Changes to a minibinder against a phycobilisome family protein

The target is a phycobilisome family protein from Cyanobacteriota: MPLSERAQQLIPKAKIISFANWPYQQAAIAVWQQADDQTRYLDDSDLDTIVNLEPDLLVSSQQARKLRDNANSIVDNARQTVLNQFPTIFQPGGDLHPPHRAEACWRDFWNFLRCITYGVAGQQIPYTSAEGLENMRLLYQELQVPLGAMISGLEALKQYSLDYFSDSEKTAITPYFDHLIAVMKKF

The starting binder is: EAETIAELLGLSMEEYEEFKDWFKDYAKEQYGKGDDPLSSEELDEILMLHYSDSKVKAKEFLKLKNQ

Every structure and effect described here is computed, and none has been confirmed by experiment.

As a result of Tyr51Gln and Asp53Leu, both in the binder's fourth helix, predicted affinity decreases. The pair removes an aromatic ring and a negative charge, but neither design can be placed reliably on the target, so no contact explains the loss. The starting binder remains the template, the best design so far.

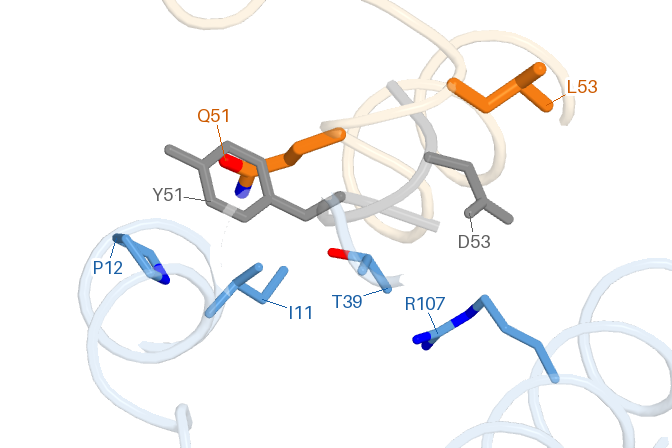
Tyr51Gln and Asp53Leu, with old side chains in gray, new ones in orange, and target Ile11, Pro12, Thr39 and Arg107 in blue. Dashes in these pictures mark polar contacts in a single prediction; the text goes by what most predictions agree on, which may be fewer bonds.

With Tyr31Ser in the second helix and Val56His in the fourth, the binder's predicted affinity falls. A large ring gives way to a small hydroxyl side chain, and a hydrophobic branch to a polar ring. The binding position stays uncertain, leaving the cause unknown.

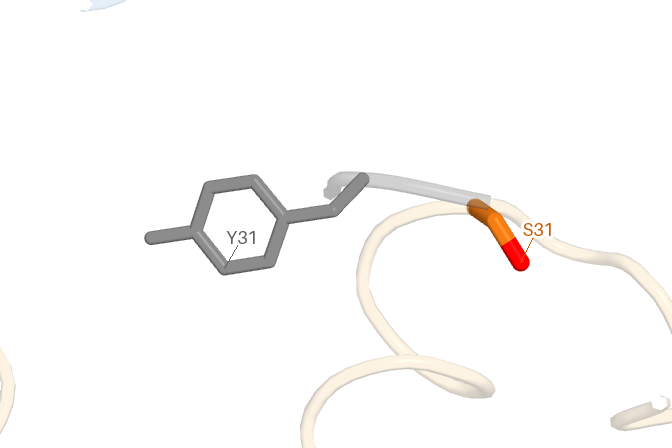
Tyr31Ser, with the old binder laid onto the new pose.

What is modeled next is Glu1Lys with Lys55Arg, and the pair appears to leave binding unaffected. One change reverses a charge at the binder's amino terminus, and the other preserves a charge in the fourth helix. No dependable interface emerges, and neither is kept.

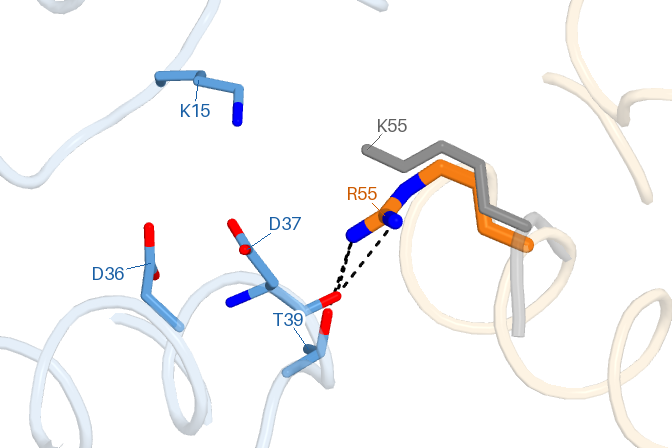
Lys55Arg with target Lys15, Asp36, Asp37 and Thr39.

As a result of Glu45Arg and Tyr51Ile, computed affinity decreases. This candidate reverses a charge in the third helix and again removes the binder's Tyr51 ring. The ring may matter, but paired changes without trustworthy contacts cannot establish that.

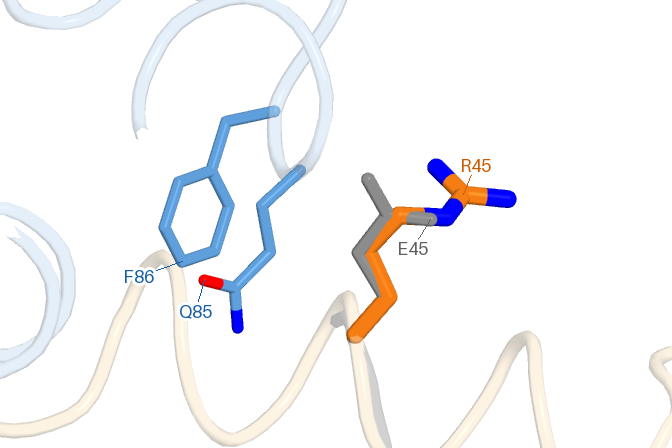
Glu45Arg with target Gln85 and Phe86, the old binder laid onto the new pose.

With Glu45Leu and Leu49His, expected affinity falls. The changes in effect shift a leucine one turn along the third helix and leave a polar ring in its place. The docking is still too uncertain to explain the result.

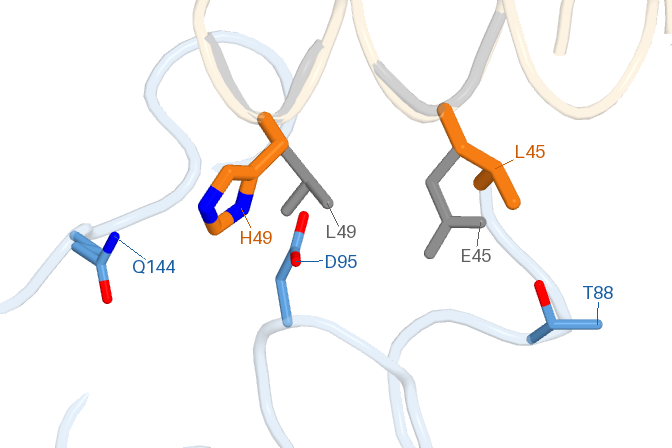
Glu45Leu and Leu49His with target Thr88, Asp95 and Gln144, the old binder laid onto the new pose.

The next candidate carries Ile5Val in the first helix, and in the model it appears to enhance binding. The binder now takes a defined position on the target. Val5, one carbon smaller than isoleucine, makes no consistent contact itself, so the benefit may be indirect, perhaps through how the helix packs. This candidate becomes the template.

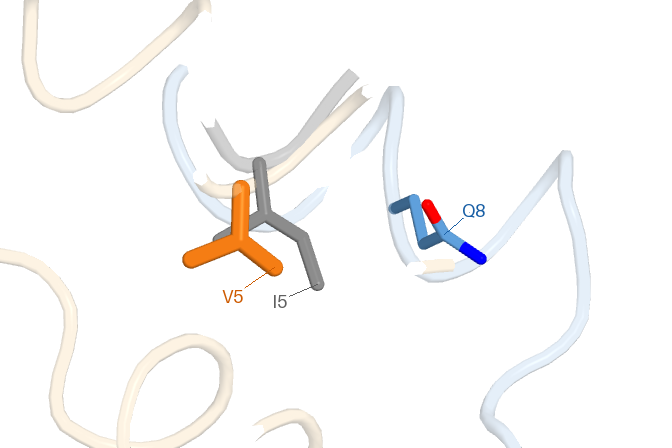
Ile5Val with target Gln8.

As a result of Ile46Thr in the third helix and His50Tyr in the following loop, predicted affinity decreases. In the template, Ile46 rests against target His100 and His50 against target Ala104, whereas the candidate has no reliable placement. Smaller, polar threonine may cover the histidine ring poorly, although the tyrosine could also be responsible.

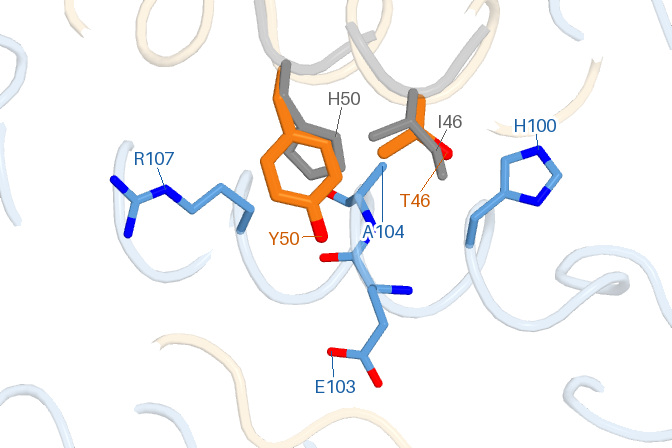
Ile46Thr and His50Tyr with target His100, Glu103, Ala104 and Arg107.

With His50Phe and Ser52Asn, modeled affinity rises. Where His50 meets only target Ala104, Phe50 also lies against target Glu103 and Arg107. A nonpolar ring plausibly suits the alanine methyl and the carbon stems of those charged neighbors. Asn52, in the fourth helix, keeps serine's contact with target Thr39, while binder Thr4 loses its hydrogen bond to target Gln8. Neither change is tested alone, and both enter the template.

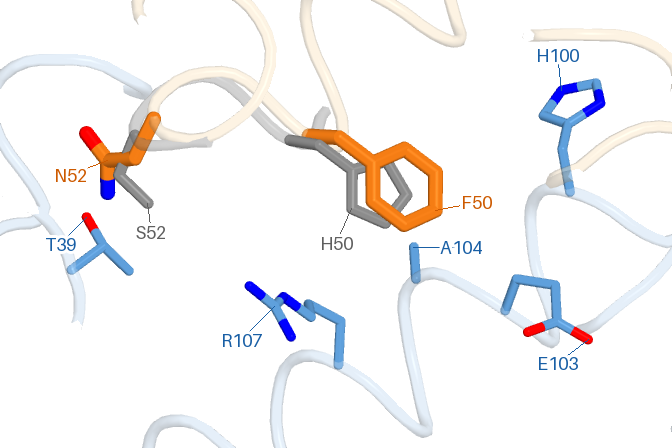
His50Phe and Ser52Asn with target Thr39, His100, Glu103, Ala104 and Arg107.

Modeled together, Glu1Met and Asp21Glu appear to enhance binding. Glu1 makes a backbone hydrogen bond to target Gln8, whereas Met1 lies against target Leu3 and Gln8, and the binder's Thr4 regains its bond to that glutamine. Glu21, in the second helix, has no lasting contact. Flexible, hydrophobic methionine meeting a leucine is the likelier explanation, though unproven. Both changes carry forward.

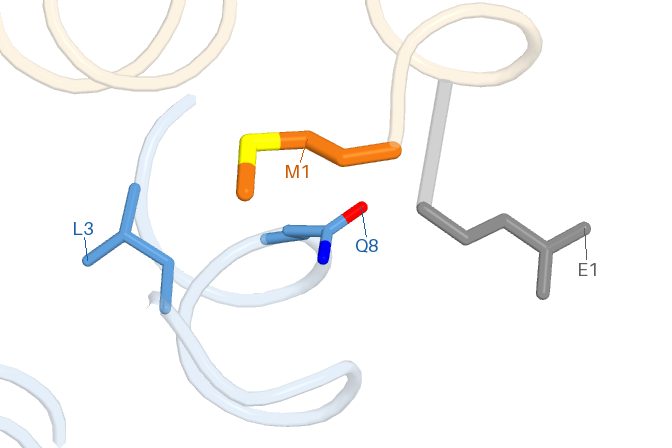
Glu1Met with target Leu3 and Gln8.

After Asp36Gly, predicted affinity holds. Neither residue at this loop position engages the target consistently. Binder Glu45 loses a hydrogen bond to target His100 without evident cost, suggesting that the bond contributes little. The template is unchanged.

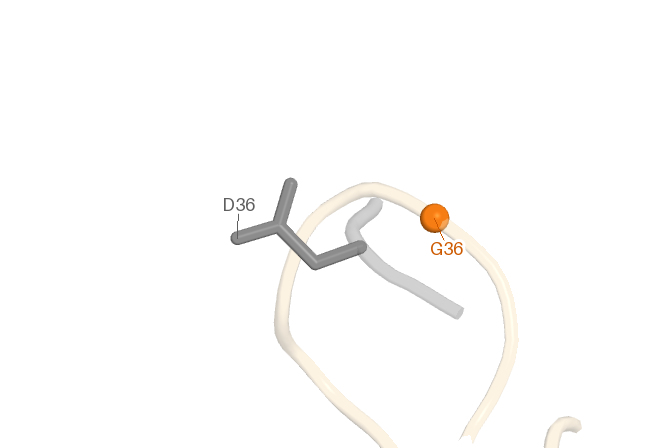
Asp36Gly in close-up.

With Tyr31His and Asp53Glu, computed affinity stays about where it was. Tyr31 grazes target Pro99, His100 and Glu103, and His31 only the last. The longer Glu53 preserves the salt bridge to target Arg107 and adds packing against it. Elsewhere, binder Leu49 gains contacts with target Ala104 and Arg107, while binder Thr4 and Glu45 lose hydrogen bonds. Gains and losses may cancel, and the pair is not kept.

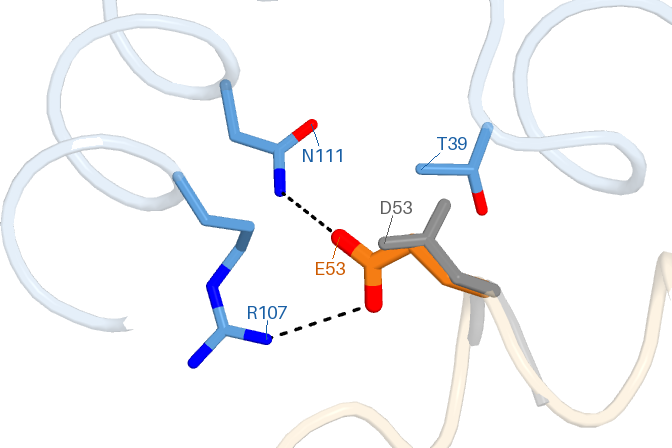
Asp53Glu with target Thr39, Arg107 and Asn111.

What is modeled here is Phe23Ile in the second helix with Gly32Phe in the loop beyond it, and binding appears to improve. Position 23 has no consistent target contact either way, and Phe32 only brushes target His100, which glycine does not engage. Binder Leu49 gains packing against target Ala104, while binder Glu45 lets go of target His100. The interface may settle differently, but the contacts give no clear explanation. Both changes join the template.

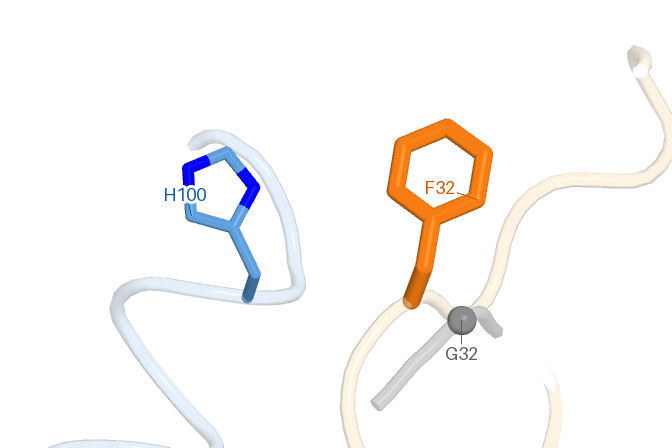
Gly32Phe with target His100.

Following Thr4Val and Glu18Ala, expected affinity holds. Valine resembles threonine in shape but lacks its hydroxyl, so the first helix's hydrogen bond to target Gln8 gives way to a faint touch. Position 18, in the second helix, has no regular target partner in either form. The bond seems dispensable, and the template stands.

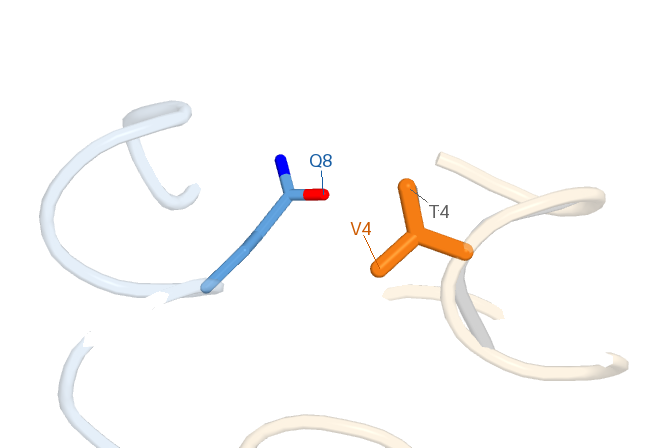
Thr4Val with target Gln8.

With Leu49Ile, predicted affinity stays level. Leucine reaches from the third helix to target Leu3, His100 and Ala104, while isoleucine, which branches nearer the backbone, retains only Leu3. That hydrophobic contact may be sufficient here. The template keeps leucine.

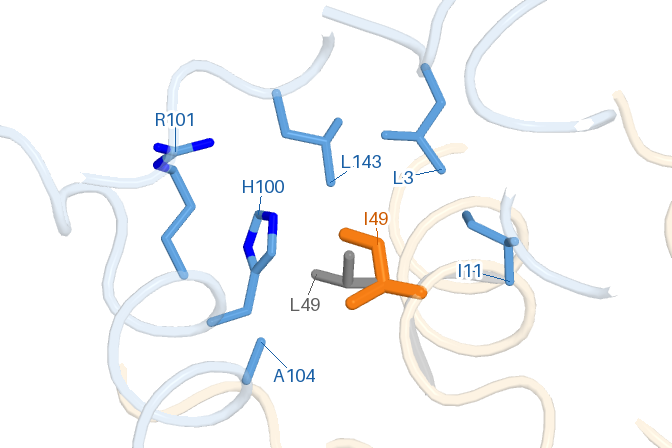
Leu49Ile with target Leu3, Ile11, His100, Arg101, Ala104 and Leu143.

When Asn52His is modeled, binding appears unaffected. In the current template, Asn52 only skims target Thr39. The larger histidine also reaches target Ile11, Pro12 and Ala14, but all these touches are light, which may be why they add nothing. The change is not adopted.

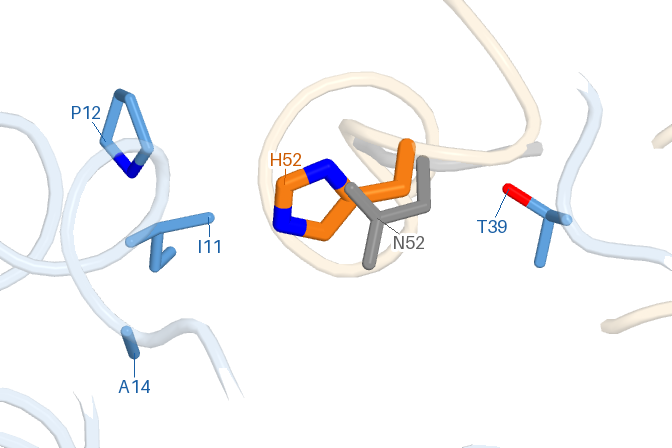
Asn52His with target Ile11, Pro12, Ala14 and Thr39.

As a result of Glu45Asp and Val56Phe, predicted affinity decreases sharply. Asp45 retains glutamate's packing against target Pro2 and Leu3 and adds a hydrogen bond to the Leu3 backbone, while Phe56 meets target Gln38 as valine does. These contacts do not account for so large a loss. The shorter acid or the bulkier ring might strain the fit, and both are discarded.

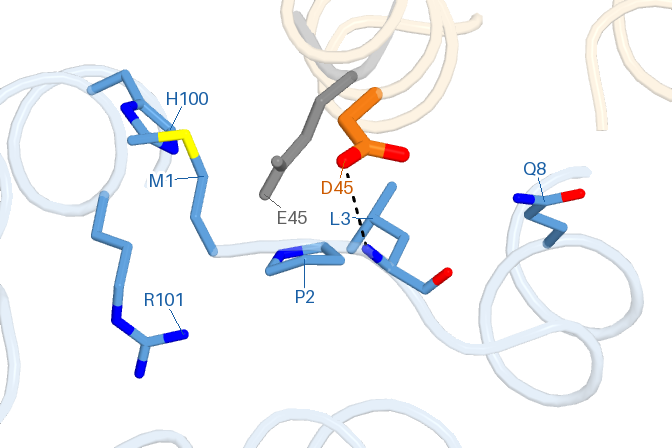
Glu45Asp with target Met1, Pro2, Leu3, Gln8, His100 and Arg101.

With Thr4Leu and Pro37Asp, computed affinity stays about the same. Leu4 replaces the hydrogen bond to target Gln8 with packing, and binder Met1 slips off target Leu3. Loop position 37 holds no consistent contact before or after. Position 4 again seems tolerant of a nonpolar side chain, and the template stays.

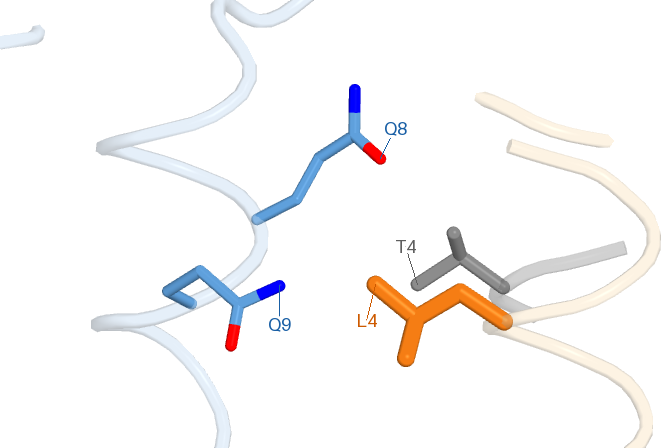
Thr4Leu with target Gln8 and Gln9.

The best design carries Glu1Met, Ile5Val, Asp21Glu, Phe23Ile, Gly32Phe, His50Phe and Ser52Asn. It has a confidently modeled interface and is predicted to bind far better than the starting binder: MAETVAELLGLSMEEYEEFKEWIKDYAKEQYFKGDDPLSSEELDEILMLFYNDSKVKAKEFLKLKNQ

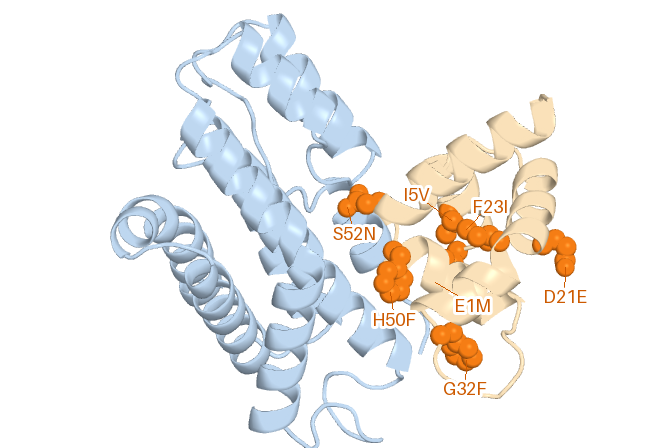
The final complex, with the target in pale blue, the binder in pale orange, and side chains that differ from the start as orange spheres.

For this target, the predictions favor a largely hydrophobic surface running from the binder's third helix into its fourth. Ile46 covers target His100, Met48 meets target Leu3, Gln8 and Ile11, and Leu49, where isoleucine also serves, spans target Leu3, His100 and Ala104. Aromatic rings follow, with Phe50 against target Glu103, Ala104 and Arg107, and Tyr51 against target Ile11 and Pro12.

Around that center, the favored binder offers target Arg107 an acid at position 53, apparently of either length. It sets Glu45 against target Pro2 and Leu3, Val56 against target Gln38, and Lys33 against target Pro99 and Glu103. The binder's Met1, Thr4 and Leu8 cover target Leu3, Gln8 and Pro12, and valine is preferred to isoleucine at binder position 5, despite making no regular contact.

The predictions disfavor candidates that remove the binder's Tyr51 ring, put polar residues at 46 or 49, or replace Glu45 or Val56, above all Glu45Asp with Val56Phe. Each of these warnings rests on paired changes, so the part played by any single residue remains an inference.